Side-chain changes in a nanobody against a DUF4878 protein

The target is a DUF4878 domain-containing protein from Neisseriaceae: MHKMFKWLAVAVVSGVLAACGGGGGSSPESAAKTFVEKSYQGDADAVVAMIHIPEEDKKPGVEEVISGKIKAGVAEQKDYAEKQNGVAEITTEPAQVSPNDSKRATVNVQIKFKNDKTRQDRVRLIEVDGNWKINL

The starting binder is a 123-residue nanobody: QLQLQESGPGLVKPSETLSLTCTVSGGSVESSLYYWGWIRQPPGKGLEWIGHIDYSGSAKYNPSLENRVTISVDTSKNQFSLKLSSVTAADTAVYYCARFLLLGPTEVLVSYRGQGTLVTVSS

Predicted complex (target, then binder):
Amino acid sequence: MHKMFKWLAVAVVSGVLAACGGGGGSSPESAAKTFVEKSYQGDADAVVAMIHIPEEDKKPGVEEVISGKIKAGVAEQKDYAEKQNGVAEITTEPAQVSPNDSKRATVNVQIKFKNDKTRQDRVRLIEVDGNWKINL
Amino acid sequence: QLQLQESGPGLVKPSETLSLTCTVSGGSVESSLYYWGWIRQPPGKGLEWIGHIDYSGSAKYNPSLENRVTISVDTSKNQFSLKLSSVTAADTAVYYCARFLLLGPTEVLVSYRGQGTLVTVSS
């Protein structure tokens, strides 16, 4: 529990994927917002679909482990949000694009819960084949 | 793409501290999915896991090395490090920095490994 909560609290990264990828991917901001939204909703399949998996890890045994870790983290985020009476608002700060690699960006996402608690998640993203994916 | 480059002295005197740094390029030590750490291979022997750490400083170590090893992460330099104190000739090995994926509480997968650096413990 502690590891999974800490893991997700730092890199809650669920983006806008296929739906926003039609024009070369949505902006890093919109991808980050969708990722955070889907994570707190507990939509594990949507979150897994948004994650960038490095080529060296695209093997059946490895992909299943990564998917399982992501799903466990999503379940923790959903549980956290439910304990705060649900998410009220998600907003993004402007993307901070890497000065040395325009295909890498970071977005700070602000979350306000219905019980007025707040959280900030820092989301790293990588642009792959015209789509912004989450770079955990 | 991802590169892990070990650096540090190749010769360490007995009883001193072995100190290595791994510089990460093409990726970030601030990953929430991966752990960063060290493995070694003594001459003529198999690979031995030393330990790993996440970006937040939460670490696990091989019990056989438990009281002599420290792994640290420096997110500002995109580096992580190994310190192994009170070395003896038995600590002579090729040391690799690595990126790990945890399969379970006690099971790890090396998803990427550096080229390795020989460290010899000798007076």

The modelled site includes helical target residues that are acidic (E56, D57), hydrophobic (V62, V65, I66) and basic (K69). Strands supply R104, R122 and R124, while loops add K6, A9, V10, P54, K59 and L136.

All structures and outcomes here are computed, with nothing measured in a lab. Numbering runs sequentially along each chain. Each design is built on and compared with the best so far, called the reference. At first that is the starting nanobody, which cannot be placed reliably on the target.

What happens with S32M in the binder's CDR1 loop and L103V in CDR3, where neither original residue has known contacts?

Result: The design performs about the same in silico, so the reference stays. Its placement is still uncertain, leaving no contacts to interpret.

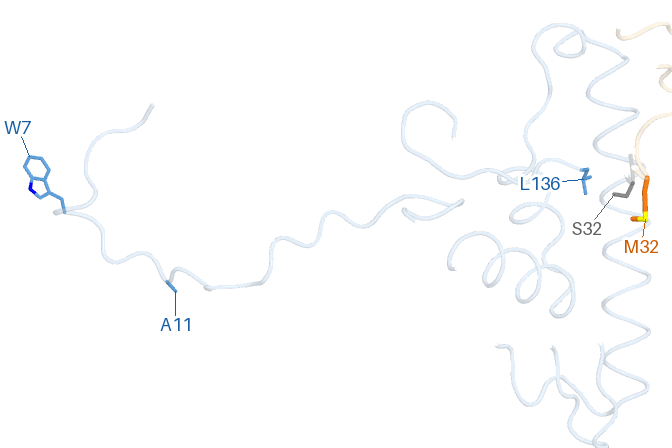
S32M near target W7, A11 and L136, with the old side chain gray, the new one orange and target residues blue. Only one of the repeated predictions is pictured each time, with dashes for its possible hydrogen bonds; a bond that most other predictions lack is treated as absent in the text.

How about Y34R in CDR1 with R99K in CDR3, again with no known partners for the old residues?

Result: The pair underperforms in silico and is dropped. One change trades a ring for a positive charge and the other keeps its charge, but without a dependable pose the cause is unclear.

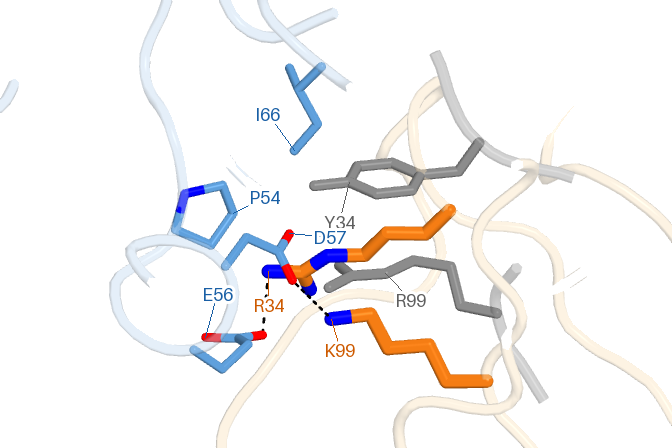
Y34R and R99K with target P54, E56, D57 and I66.

What does D54W do, putting a large aromatic ring in place of a CDR2 aspartate whose surroundings are undefined?

Result: It is predicted to boost binding greatly, and this design becomes the reference. The nanobody now has a pose, yet W54 makes no consistent target contact, so the contacts do not explain the gain.

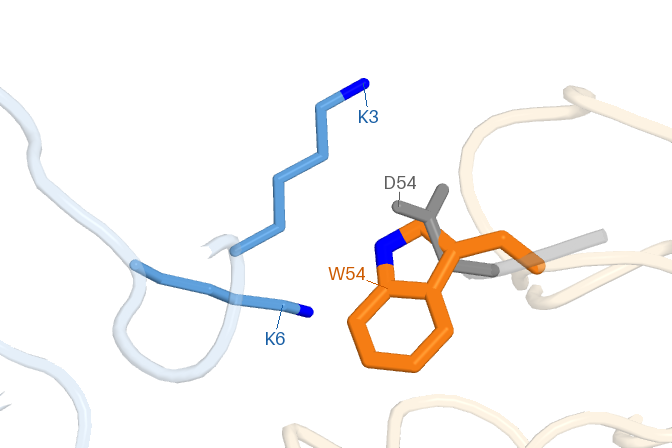
D54W with target K3 and K6.

What if Y35H in CDR1 is paired with L109Y in CDR3? Y35 has no regular partner, while L109 rests against target V62.

Result: This design outperforms the reference in silico, and both changes carry forward. H35 also lacks a partner. Y109 keeps V62 and hydrogen bonds to target K59 and the E56 backbone, while binder S32 meets target W7. Tyrosine's mix of ring and hydroxyl plausibly helps, though the two changes cannot be credited separately.

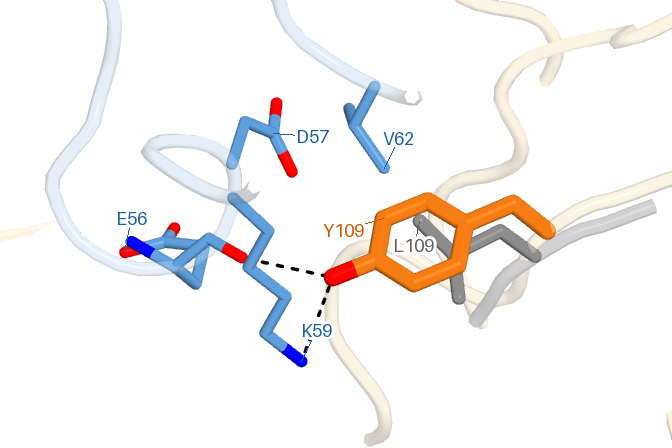
L109Y among target E56, D57, K59 and V62.

Binder G27 in CDR1 only grazes target R104. What comes of G27D?

Result: Predicted binding is essentially unchanged, and the reference stays. D27 forms salt bridges with target R104 and R124 and a hydrogen bond to N135. Binder Y34 gains target P54, while S32 loses target W7. The new charge pairs may only repay the cost of shedding water.

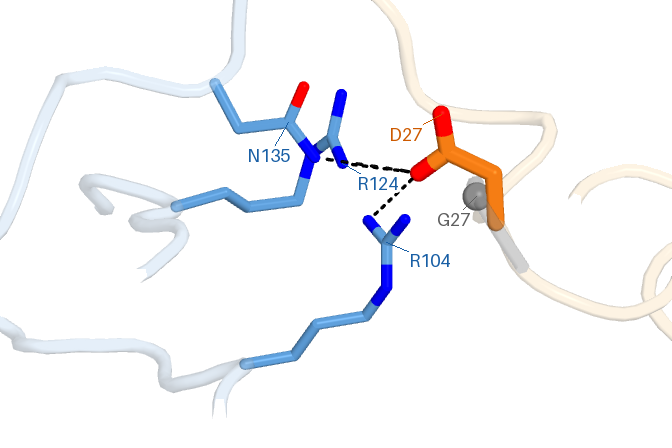
G27D beside target R104, R124 and N135.

How does Y109D fare, replacing the tyrosine that touches target E56, K59 and V62 with a short acid?

Result: It underperforms badly in silico, so Y109 stays. D109 makes a salt bridge with K59 but loses the other partners. The pose shifts: binder L33 leaves target I66 and K69 for L136, and binder L101 also leaves K69. A charge pair apparently cannot replace tyrosine's reach and bulk.

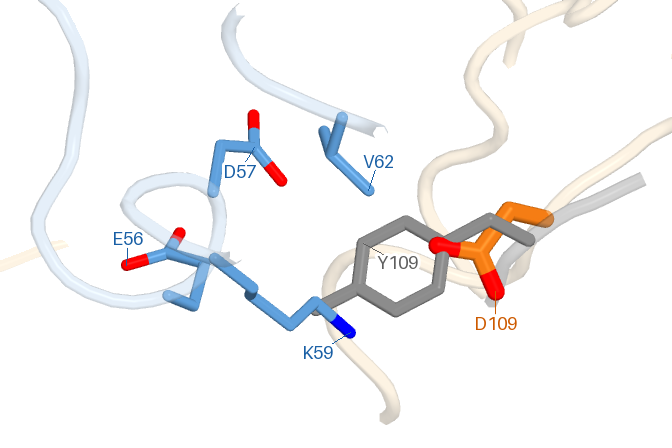
Y109D with target E56, D57, K59 and V62.

In CDR1, E30 forms a salt bridge with target R124. What is the effect of E30L?

Result: The change is predicted to diminish binding and is discarded. Leucine merely brushes R124, and binder S32 loses target W7 and L136. This basic patch probably needs the negative charge that leucine lacks.

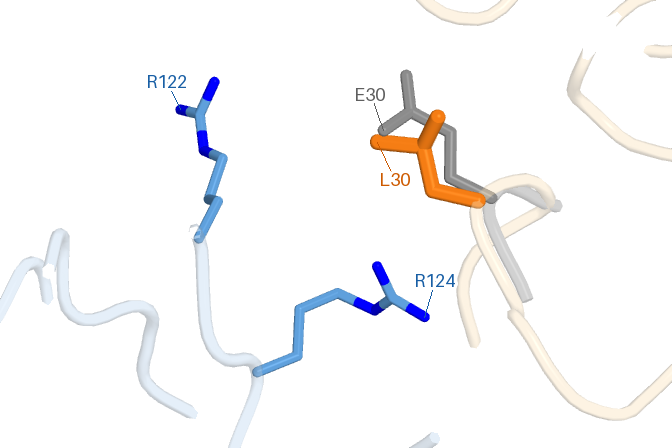
E30L beside target R122 and R124.

What about L103T, a smaller, more polar side chain where CDR3 leans on target V65?

Result: The design ties in silico and is not adopted. T103 still meets V65, now joined by binder L101, while S32 loses target W7. This contact seems not to require leucine's full size.

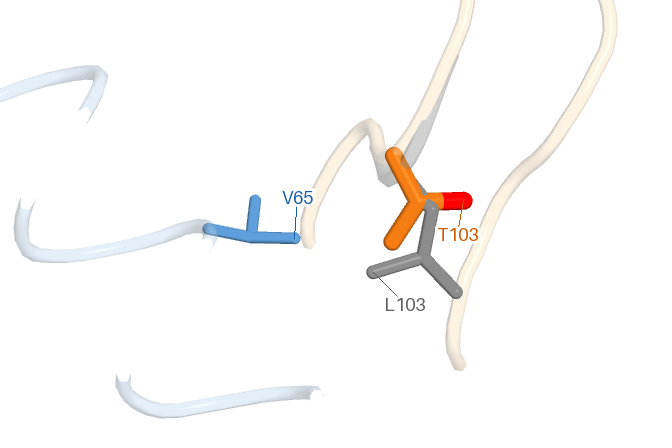
L103T next to target V65.

What follows from S32V with Y34R? Binder S32 lies against target W7 and L136, and Y34 both rests on and hydrogen bonds to target D57.

Result: Together they are predicted to diminish binding sharply, and neither is kept. The nanobody no longer has a reliable placement. Losing tyrosine's fit against D57 could be responsible, but valine may contribute too.

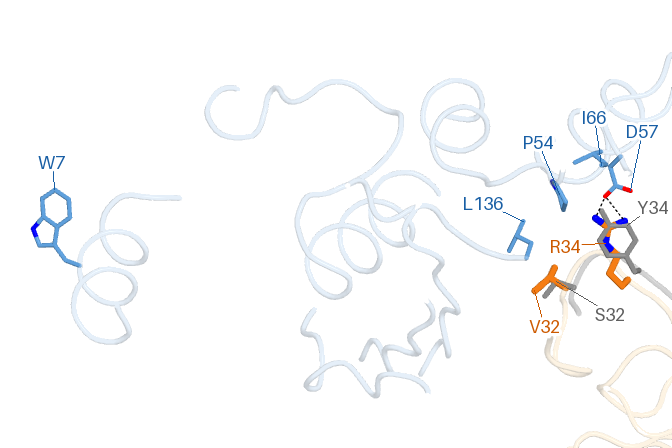
S32V and Y34R with target W7, P54, D57, I66 and L136.

In the current reference, binder W54 touches target K3. What happens on reverting it with W54D?

Result: The reversion underperforms in silico, so W54 remains. Aspartate finds no lasting partner, despite the target's lysines, and binder S32 loses target L136. Both directions of this swap favor tryptophan, perhaps for its broad surface or an effect on CDR2's shape.

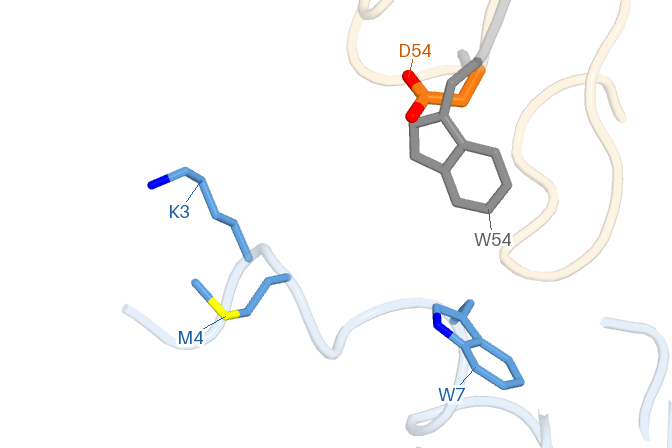
W54D with target K3, M4 and W7.

How do E30D and R99Y fare together? Both old residues form salt bridges, E30 with target R124 and R99 with target E56 and D57.

Result: The design underperforms by a wide margin in silico and is set aside, with no trustworthy pose. Aspartate shortens one charged side chain and tyrosine removes the other's charge, so either could be the cause.

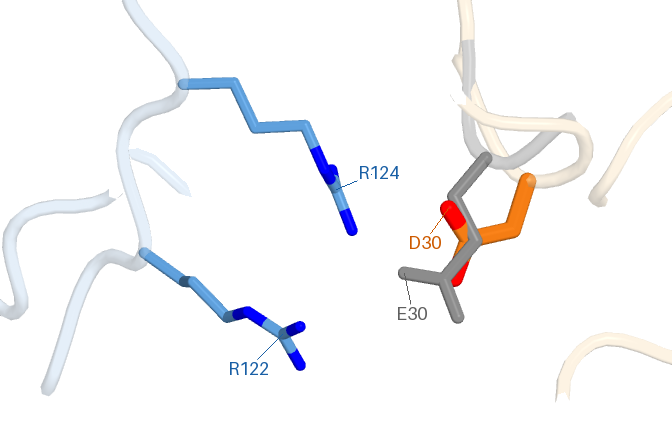
E30D near target R122 and R124, with the variant laid onto the earlier design's pose.

Binder S56 in CDR2 has no consistent target contact. What does S56I bring?

Result: It is predicted to boost binding, making this the new reference. I56 lightly touches target A9, and binder S32 loses target W7. A nonpolar side chain may suit this stretch of the target, but so faint a contact hardly explains the gain.

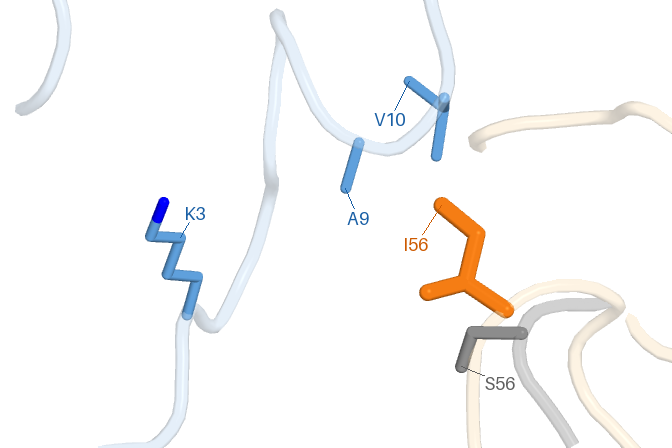
S56I near target K3, A9 and V10.

What does Y34R do by itself, replacing the ring and hydroxyl that engage target D57?

Result: Alone, it is predicted to diminish binding severely, and Y34 stays. The pose becomes uncertain, as in the other designs carrying this change. Although arginine could pair with an aspartate in principle, tyrosine's shape seems to matter more than opposite charge.

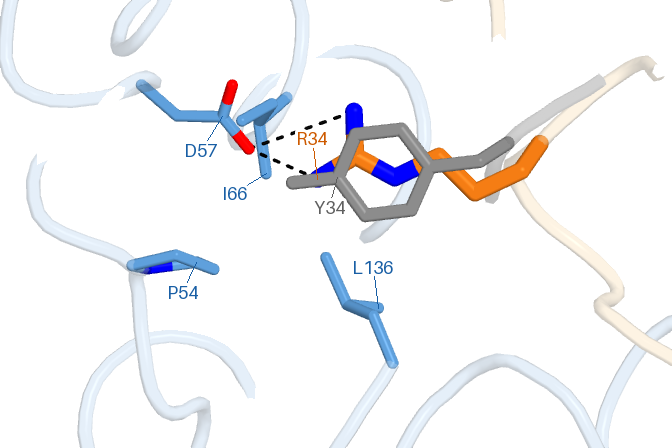
Y34R with target P54, D57, I66 and L136.

What if L33V shrinks a CDR1 residue while I56W enlarges one in CDR2? L33 sits against target I66 and K69, and I56 skims target A9.

Result: This combination heavily underperforms in silico and is dropped. V33 contacts target L136 instead, and W56 has no stable partner. Binder Y34 and L101 gain target L136 and V65 respectively, while S28 loses its hydrogen bond to target R124. Valine may be too short to reach the helix, or tryptophan too bulky for its position.

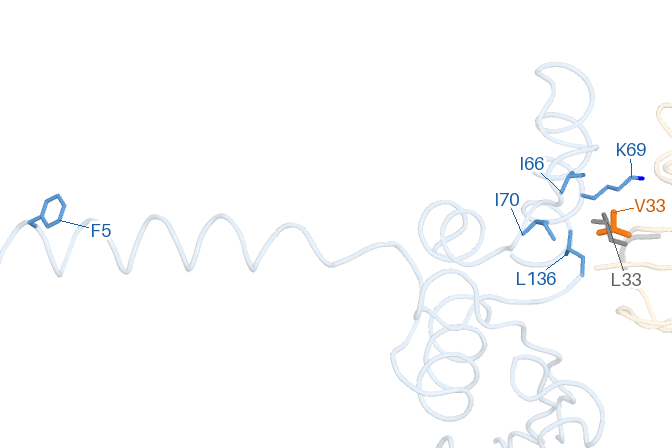
L33V among target F5, I66, K69, I70 and L136.

How does Y109I compare, given that tyrosine covers target V62 and hydrogen bonds to K59 and the E56 backbone?

Result: It is predicted to diminish binding greatly, leaving the reference in place. Isoleucine keeps V62 but loses the hydrogen bonds, and binder L101 loses target K69. Taken with Y109D, this suggests the position needs nonpolar bulk and a polar tip together.

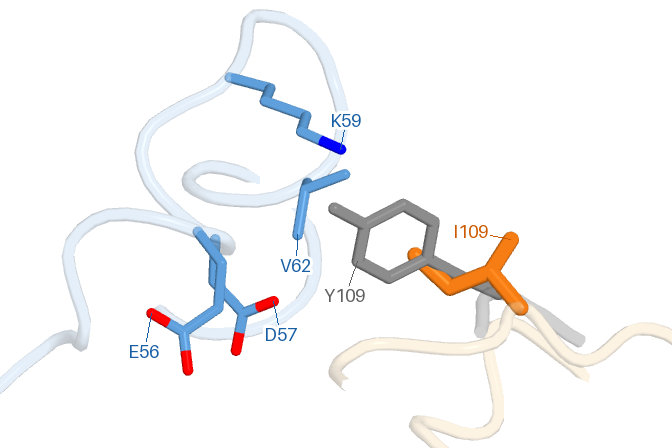
Y109I with target E56, D57, K59 and V62.

What about S28D in CDR1 with Y55M in CDR2? S28 touches and hydrogen bonds to target R124, whereas Y55 has no regular partner.

Result: In silico, the pair underperforms by a long way and is discarded. D28 gains a salt bridge to R124, but binder E30 loses its own, and M55 stays unengaged. The pose moves, with binder L33 leaving target K69 and Y34 meeting target P54. The neighboring acids may compete for one arginine, though Y55M cannot be excluded.

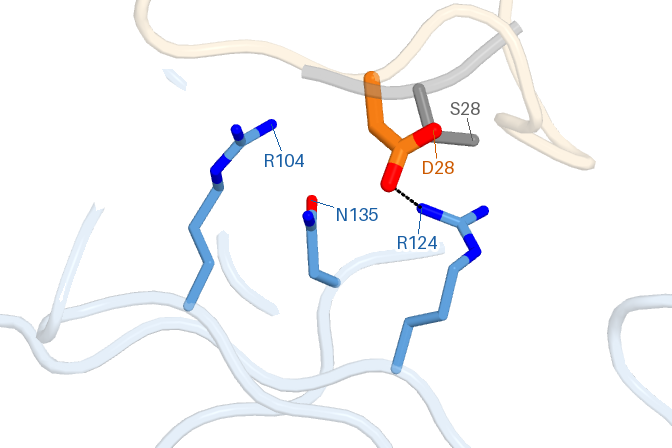
S28D beside target R104, R124 and N135.

In CDR3, S111 hydrogen bonds to target D57. What happens with S111V?

Result: The change is predicted to diminish binding steeply and is not kept. Valine only grazes target D57 and K59. Binder Y112 gains contact with target E56, but Y109 loses its bond to that residue's backbone. A small hydroxyl likely suits this acidic spot better than a branched hydrocarbon.

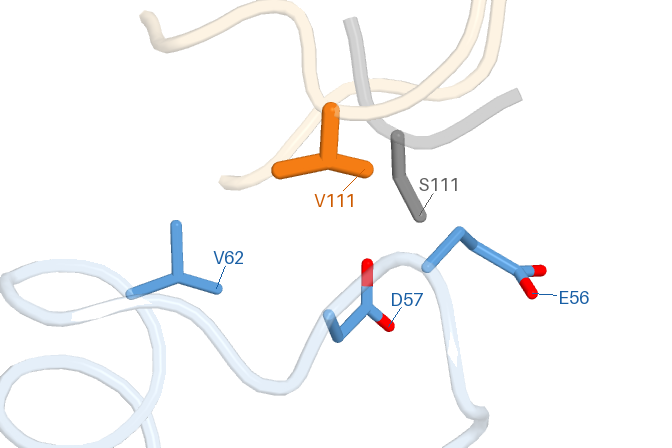
S111V with target E56, D57 and V62.

The best design overall carries Y35H, D54W, S56I and L109Y. It far outperforms the start in silico and has a confidently predicted interface.

Its sequence is: QLQLQESGPGLVKPSETLSLTCTVSGGSVESSLYHWGWIRQPPGKGLEWIGHIWYIGSAKYNPSLENRVTISVDTSKNQFSLKLSSVTAADTAVYYCARFLLLGPTEVYVSYRGQGTLVTVSS

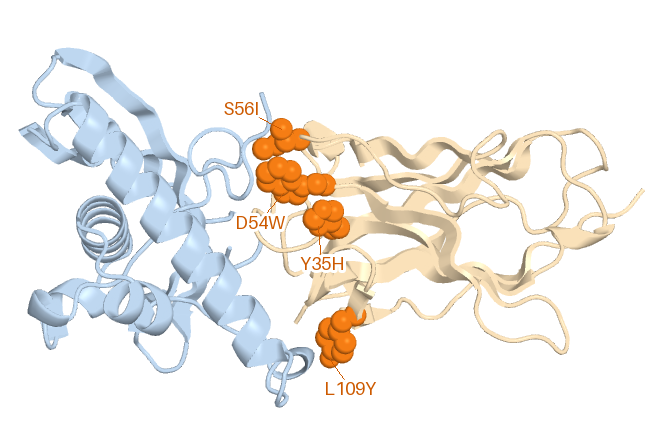
The final complex, with the target pale blue, the binder pale orange and side chains that differ from the start as orange spheres.

For this target, the predictions favor a precise polar fit around E56, D57 and K59. Binder R99 supplies positive charge to the acids, Y34 and S111 offer hydroxyls to D57, and Y109 combines hydrogen bonding with a ring against target V62. At the target's R122 and R124, they favor binder E30 alongside a neutral S28.

Along the target's V65, I66 and K69, the modelled interface uses the binder's nonpolar L33, L101 and L103, with threonine tolerated at 103. The L102 backbone bonds to target K69, and S31 to the backbone of target L136. Near the target's N terminus, the predictions favor an aromatic W54 against K6 and V10, and isoleucine at binder position 56.

They argue against arginine at binder position 34, aspartate at 54, aspartate or isoleucine at 109, leucine at 30 and valine at 111. Warnings about positions 28, 33 and 99 are less certain because they come from paired changes. An extra salt bridge is no guarantee of better predicted binding, especially when it displaces contacts already in place.